# Antibody Fv variants against a Porphyromonas gingivalis transposase family protein

The target was a transposase family protein from Porphyromonas gingivalis.

Target sequence: MQLNSVYLYLISSDLTNTLAAIKLFMENIFQILSTVPDHRRGNHLIYPIDYLLLISFSGIMSVFTTWSDFELYAQLHEEDLKMLYKRLAKRELMNYTPSHDTFSYCFRGLDPKAFQEVFKSWLLTV

Starting Fv, with heavy and light chains each numbered sequentially: VH: QITLKESGPTLVKPTQTLTLTCTFSGFSLSTSFVDVSWIRQPPGKALEWLASIFWNDRKGYNPSLKSRLTVTKDTSKNQVVLTMTNMDPVDTATYYCARLFFGILAYWGQGTLVTVSS VL: DIQMTQSPSSLSTSVGDRVTITCRASQDIIDFVAWYQQKPGKAPKLLIYDADTLHSGVASRFSGSGSGTDFTFTISSLQPEDVATYFCQQVVTEPLTFGQGTKLEIK

A model of the two together, with the target as the first chain:
Amino acid sequence: MQLNSVYLYLISSDLTNTLAAIKLFMENIFQILSTVPDHRRGNHLIYPIDYLLLISFSGIMSVFTTWSDFELYAQLHEEDLKMLYKRLAKRELMNYTPSHDTFSYCFRGLDPKAFQEVFKSWLLTV
Amino acid sequence: QITLKESGPTLVKPTQTLTLTCTFSGFSLSTSFVDVSWIRQPPGKALEWLASIFWNDRKGYNPSLKSRLTVTKDTSKNQVVLTMTNMDPVDTATYYCARLFFGILAYWGQGTLVTVSS
Amino acid sequence: DIQMTQSPSSLSTSVGDRVTITCRASQDIIDFVAWYQQKPGKAPKLLIYDADTLHSGVASRFSGSGSGTDFTFTISSLQPEDVATYFCQQVVTEPLTFGQGTKLEIK
């Protein structure tokens, strides 16, 4: 099952008229995403991995699928992402608009086992 | 710089239909997970939720007013429209549109006072 | 329907004082409470969401707490510009409902 299918399910579902259900769903996914280790080192840590994963997941739910799409998504939704990240992570960042290179670098080095466990856990709840 | 602005008549006679338009600037209804709500406030009274239209085009209506309300979205114009039938003097209020963001109302229009009298 | 009962209905106090406003939900709403400030002739302004999360650009003297059915909004040191009416709101389910408001004045 692809992430686009979950997005289409949420769009078509009357569950969205229960605002609490949407919030709890996003908190559950973010908790799972927060378990993914950040493999990166040095000066690439302006954007925590949990934030980059949040943008990627939210972008896929909005039918955005490329690194340039995720860059555009962050630019279009900067104020929304500030509120969402503060809700989910309880902290603020200095910058909220990563470039497409930041996404490609992050995903290129992502531990496949850690990422696979996140997807497996999420798929079992869907 | 996300802004919302209500437009429509400020004076309506009893039994007429009120049509209010909410126009968005600085954001697109077609590309985001946002919902729009209509809320009114009679002079000196509490806020009352009227209707919402969601990102997936689902609509919610206040049950006490459901038969009189219709909310629609025109993404090409970046607008949401509220229609309320059979207006009565008790419907005199300031009408707001607001952007609902993950359960909260973060961005409000300035409001428009609608007076219902003969 | 979820009723939000707000207390007190009005409050008059001095600059520098601590202000506390409470809101009770008629059923468990977890932390799905927002707090708004409304000045005369203006739309409400969001201050706090999720019971305790301060909205961007809002002064740190504002805070919120609570879970379940009992929620508290606090101004740690009242300023002259804080004269307004304050509302709580639940966002668990439709119909969305608001507290009746607390009118805050300075002596």

Every structure and binding outcome described here came from a structure prediction model, and none was measured in an experiment.

## CDR-L2, CDR-L3 and the heavy-chain loops

The first candidate, light p.Asp50Tyr in CDR-L2, left predicted affinity about the same. The tyrosine lay against target Lys23 and Arg87, but the starting Fv could not be placed reliably on the target, so there were no aspartate contacts to compare. The starting Fv remained the parent sequence, the best design so far, against which each candidate was judged.

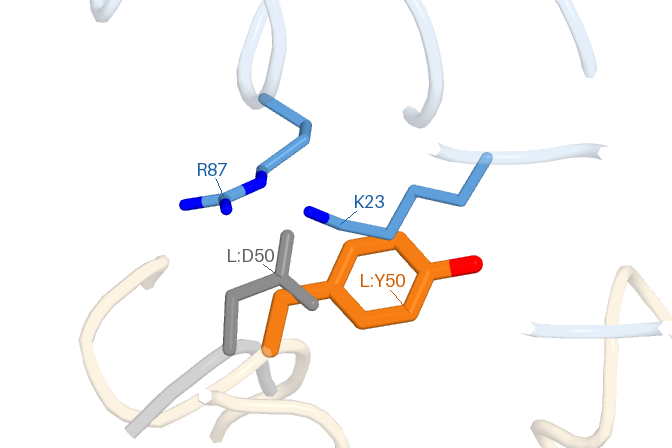
Light p.Asp50Tyr, with the old side chain in gray, the new one in orange, and target Lys23 and Arg87 in blue. Here and below, any dashes link polar atoms that lie close in one sampled model; a bond that most other predictions lack is treated as absent in the text.

Heavy p.Phe102Pro, in CDR-H3, ranked about level with the parent sequence. Proline removes the aromatic ring and constrains the backbone, but neither version had a dependable binding geometry, so the tie said little about what this position needed.

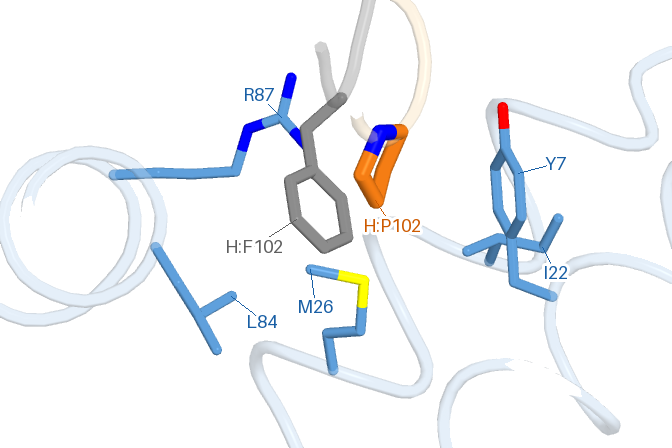
Heavy p.Phe102Pro near target Tyr7, Ile22, Met26, Leu84 and Arg87.

With heavy p.Arg58Leu + heavy p.Phe102Tyr, predicted affinity again held steady. One replacement removed a positive charge from CDR-H2, and the other added a hydroxyl to the CDR-H3 ring. The docking stayed uncertain, and neither was kept.

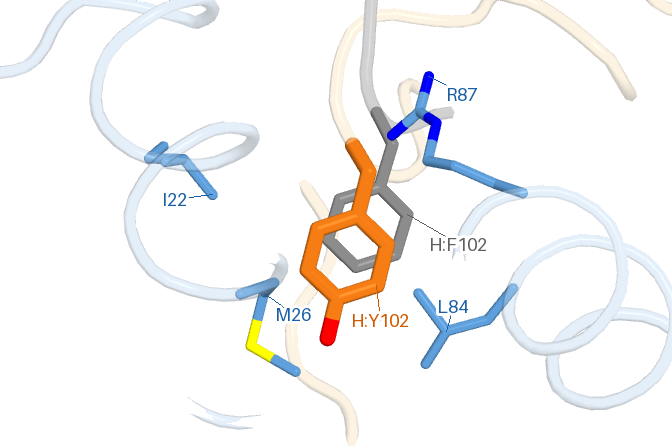
Heavy p.Phe102Tyr with target Ile22, Met26, Leu84 and Arg87.

Heavy p.Phe101Arg came out behind in the prediction. It exchanged a hydrophobic CDR-H3 ring for a flexible, positively charged side chain. The ring may have suited this position better, but there were no trustworthy contacts, before or after, to explain the decrease.

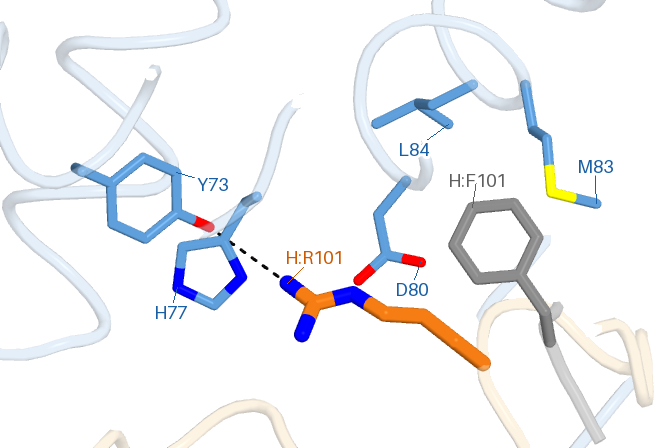
Heavy p.Phe101Arg among target Tyr73, His77, Asp80, Met83 and Leu84.

In CDR-H2, heavy p.Asn56Trp made no appreciable difference to the ranking. Tryptophan offers far more nonpolar surface than asparagine, yet the Fv still had no well-defined position on the target.

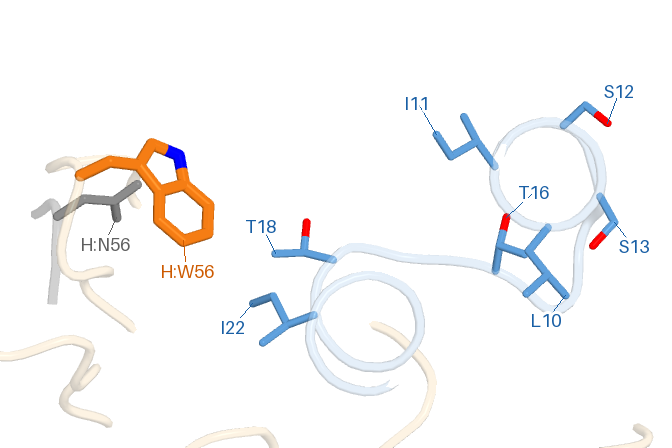
Heavy p.Asn56Trp beside target residues including Ile11, Ser12, Thr16, Thr18 and Ile22.

The candidate carrying heavy p.Arg58Leu + light p.Val91Ile also ranked alongside the parent sequence. Making CDR-H2 more hydrophobic and slightly enlarging a CDR-L3 side chain did not settle the placement, and the starting Fv stayed as the parent sequence.

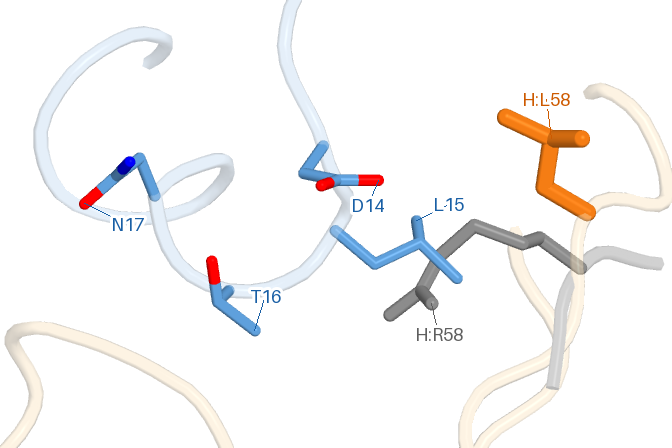
Heavy p.Arg58Leu next to target Asp14, Leu15, Thr16 and Asn17.

## The light-chain loops

With light p.Phe32Leu + light p.Thr53Gly, predicted affinity rose sharply. The Fv now took up a well-defined position, in which light Leu32 of CDR-L1 rested against target Tyr7 and Arg87, while light Gly53 of CDR-L2 only grazed target Lys86. Leucine may have fitted where the larger ring could not, or glycine may have given its loop room and flexibility. Neither replacement was tried alone, so the gain belonged to the pair, and both entered the parent sequence.

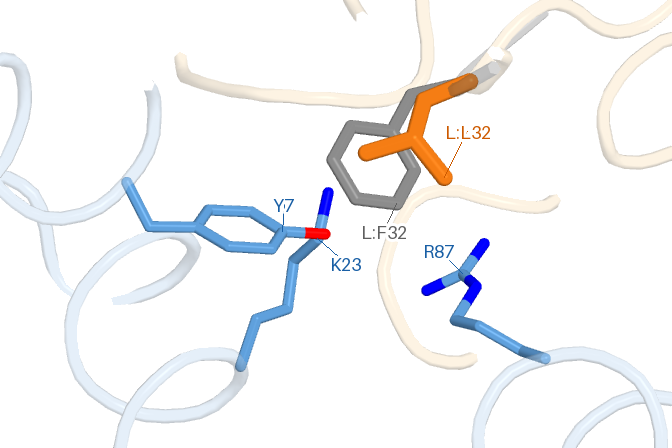
Light p.Phe32Leu with target Tyr7, Lys23 and Arg87, the old binder superimposed on the new pose.

Light p.Glu94Leu, in CDR-L3, was a poorer predicted binder than this new parent sequence. The glutamate had made a backbone hydrogen bond to target Asn17 and leaned on target Leu19, whereas leucine merely brushed target Thr16 and Asn17. Heavy Arg58 picked up target Ile11 and Ser12, but heavy Phe54 lost target Thr18 and Leu19, and heavy Trp55 lost target Met61. The replacement appeared to disturb packing well beyond its own loop, and glutamate was retained.

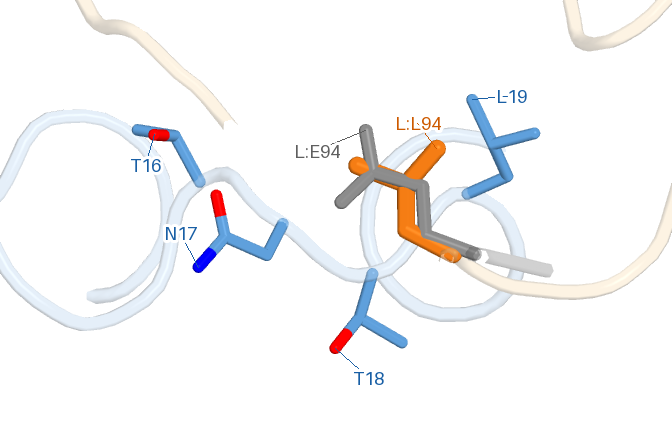
Light p.Glu94Leu alongside target Thr16, Asn17, Thr18 and Leu19.

Light p.Asp31Tyr made predicted affinity fall steeply. This CDR-L1 aspartate had formed a salt bridge with target Lys90, and with tyrosine the complex could no longer be modelled with confidence. The charge pair probably helped anchor the loop, although the bulk of the ring could also have interfered.

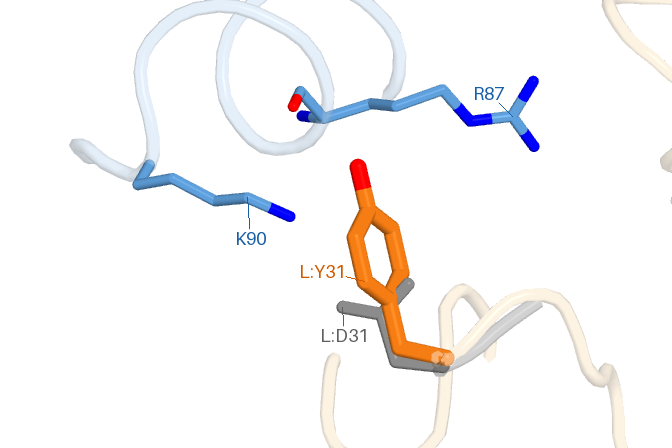
Light p.Asp31Tyr with target Arg87 and Lys90, the variant superimposed on the earlier pose.

## CDR-H2, CDR-L1 and CDR-H1

Heavy p.Arg58Ser left predicted affinity essentially unchanged. The arginine had lain against target Thr18 and hydrogen-bonded to it, while the short serine scarcely reached it. That bond apparently contributed little, as can happen when water satisfies the same polar groups. The parent sequence kept its arginine.

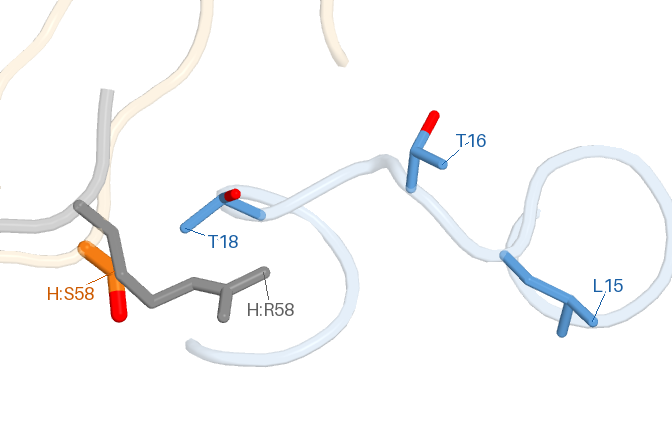
Heavy p.Arg58Ser near target Leu15, Thr16 and Thr18.

Light p.Ile30Glu, in CDR-L1, ranked higher and was carried forward. Isoleucine had nestled against target Asn4 and Val6, whereas glutamate made only glancing contact with target Lys23. Elsewhere, light Leu32 reached target Lys23, heavy Phe101 met target Met83, and light Leu54 made a backbone hydrogen bond to target Lys82. In exchange, heavy Phe33, Trp55 and Phe102 lost contacts with target Ser62, Met61 and Lys23, respectively. An acid near a lysine plausibly helped, but the direct contact was too faint to explain the gain with certainty.

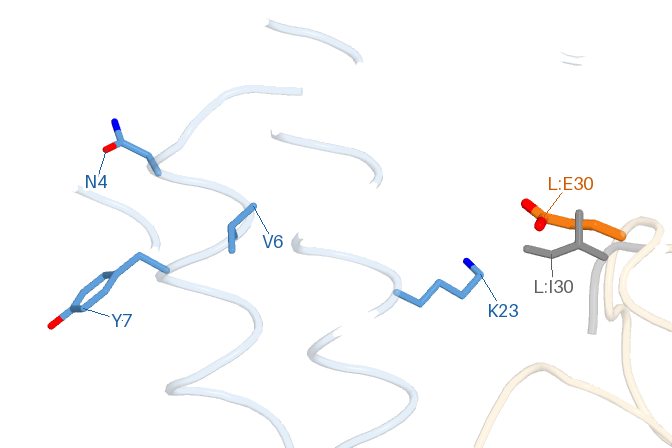
Light p.Ile30Glu with target Asn4, Val6, Tyr7 and Lys23.

With heavy p.Ser32Ala in CDR-H1, predicted affinity increased again. Serine had found no consistent partner, but alanine sat against target Met61 and made a backbone hydrogen bond to target Ser62. Its neighbours engaged too, heavy Thr31 with target His77 and heavy Phe33 with target Ile22 and Phe25, while the recently gained contacts to target Met83 and Lys82 disappeared. A methyl group suits methionine better than a hydroxyl does, which may have let the loop settle onto this hydrophobic surface. Alanine joined the parent sequence.

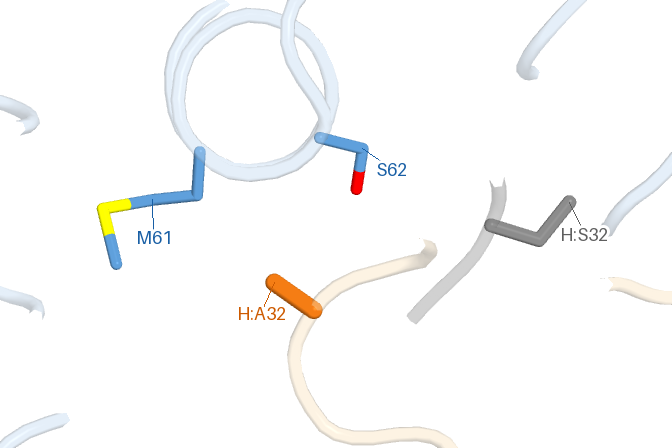
Heavy p.Ser32Ala with target Met61 and Ser62, the old binder superimposed on the new pose.

## Heavy-chain aromatics and light-chain polar residues

Heavy p.Phe101Leu + light p.Glu30Ile ranked lower. Heavy Phe101 had contacted target Asp80 and Leu84, and leucine kept Asp80 but traded Leu84 for His77. Light Glu30 by now had a salt bridge to target Lys23, despite the like charge of target Glu27 nearby, and isoleucine could not maintain it. New contacts with target Leu19, Met83 and Arg87 appeared, but heavy Trp55 and Phe102 left target Ile22, and heavy Thr31 left target His77. The result agreed with the earlier preference for light Glu30, leaving the leucine's own effect unresolved.

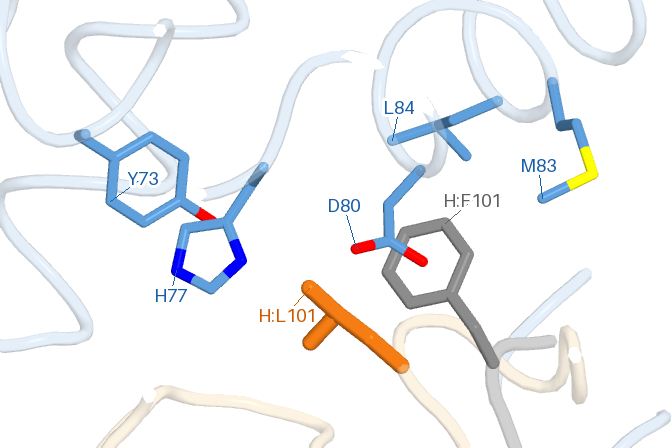
Heavy p.Phe101Leu among target Tyr73, His77, Asp80, Met83 and Leu84.

For light p.Asp50Gln, predicted affinity decreased. Glutamine still lay against target Arg87, but a hydrogen bond to that residue's backbone replaced the aspartate's salt bridge. Heavy Phe102 also lost its backbone hydrogen bond to target Arg87, although heavy Arg99 gained a hydrogen bond to target His77. The negative charge seemed to matter once the Fv had a defined position, which could explain why tyrosine had cost nothing in the starting Fv.

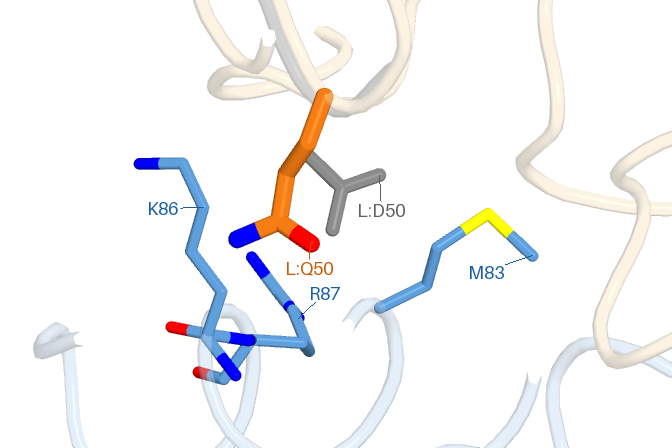
Light p.Asp50Gln beside target Met83, Lys86 and Arg87.

Heavy p.Phe33Gln + light p.His55Asn came out behind in the prediction. The CDR-H1 ring had spanned target Ile22, Phe25, Met26 and Met61, of which the polar glutamine kept only Met61. Heavy Thr31 and Ala32 lost their contacts too, while light Thr93 and Glu94 gained hydrogen bonds to target Asn17. In CDR-L2, light His55 had just skimmed target Glu79 and Met83, and asparagine skimmed Glu79 alone. Loss of the phenylalanine seemed the likelier cause, though no candidate separated the replacements.

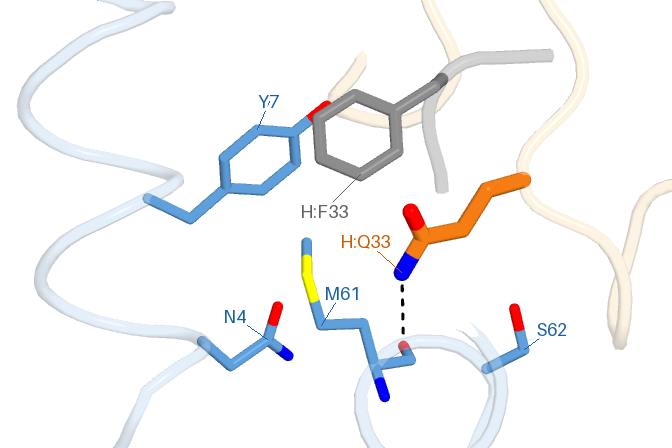
Heavy p.Phe33Gln with target Asn4, Tyr7, Met61 and Ser62, the old binder superimposed on the new pose.

Heavy p.Phe102Arg + light p.Asp31Thr was a far poorer predicted binder. Heavy Phe102 had been tucked against target Ile22, Met26 and Leu84, with a backbone hydrogen bond to target Arg87, and light Asp31 had paired with target Lys90. The candidate had no reliable placement. Either a charge in that hydrophobic patch or the missing salt bridge could have been responsible. Proline and tyrosine had been tolerated at heavy position 102, but only in an Fv with no defined interface to lose.

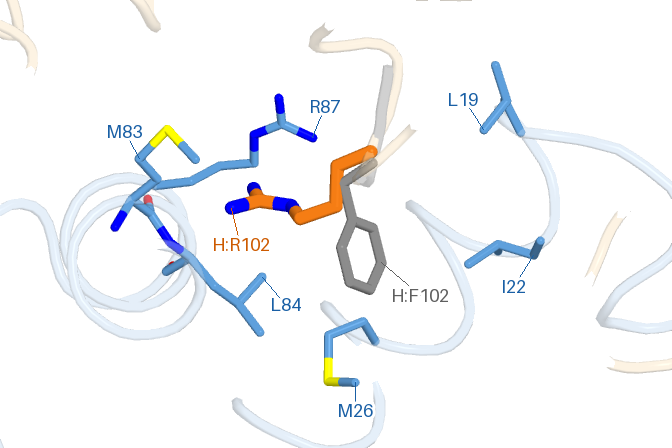
Heavy p.Phe102Arg with target residues including Ile22, Met26, Leu84 and Arg87, the variant superimposed on the earlier pose.

## The whole interface

The best design carried heavy p.Ser32Ala + light p.Ile30Glu + light p.Phe32Leu + light p.Thr53Gly. It ranked far higher than the starting Fv, and its interface was predicted with confidence.

Final Fv: VH: QITLKESGPTLVKPTQTLTLTCTFSGFSLSTAFVDVSWIRQPPGKALEWLASIFWNDRKGYNPSLKSRLTVTKDTSKNQVVLTMTNMDPVDTATYYCARLFFGILAYWGQGTLVTVSS VL: DIQMTQSPSSLSTSVGDRVTITCRASQDIEDLVAWYQQKPGKAPKLLIYDADGLHSGVASRFSGSGSGTDFTFTISSLQPEDVATYFCQQVVTEPLTFGQGTKLEIK

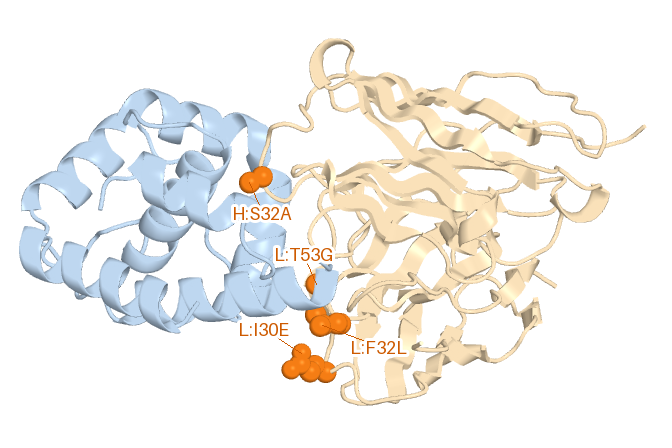
The whole final complex, with the target in pale blue, the binder in pale orange and the side chains that differ from the start as orange spheres.

On the light chain, the predictions favored acidic side chains facing the target's basic residues: light Glu30 at target Lys23, light Asp31 at target Lys90, and light Asp50 at target Arg87. Light Asp52 paired similarly with target Lys86 but was never varied. They also favored the smaller light Leu32 and Gly53 as a pair, and glutamate over leucine at light position 94.

On the heavy chain, they favored a small nonpolar Ala32 against target Met61. The rings of heavy Phe33, Phe101 and Phe102 covered the surface formed by target Ile22, Phe25, Met26, Met61 and Leu84, although the evidence for keeping them came mostly from paired replacements. Heavy position 58 was tolerant. The changes to avoid, on these predictions, were neutralizing the light-chain acids at the interface and putting polar or charged side chains in place of those heavy-chain rings.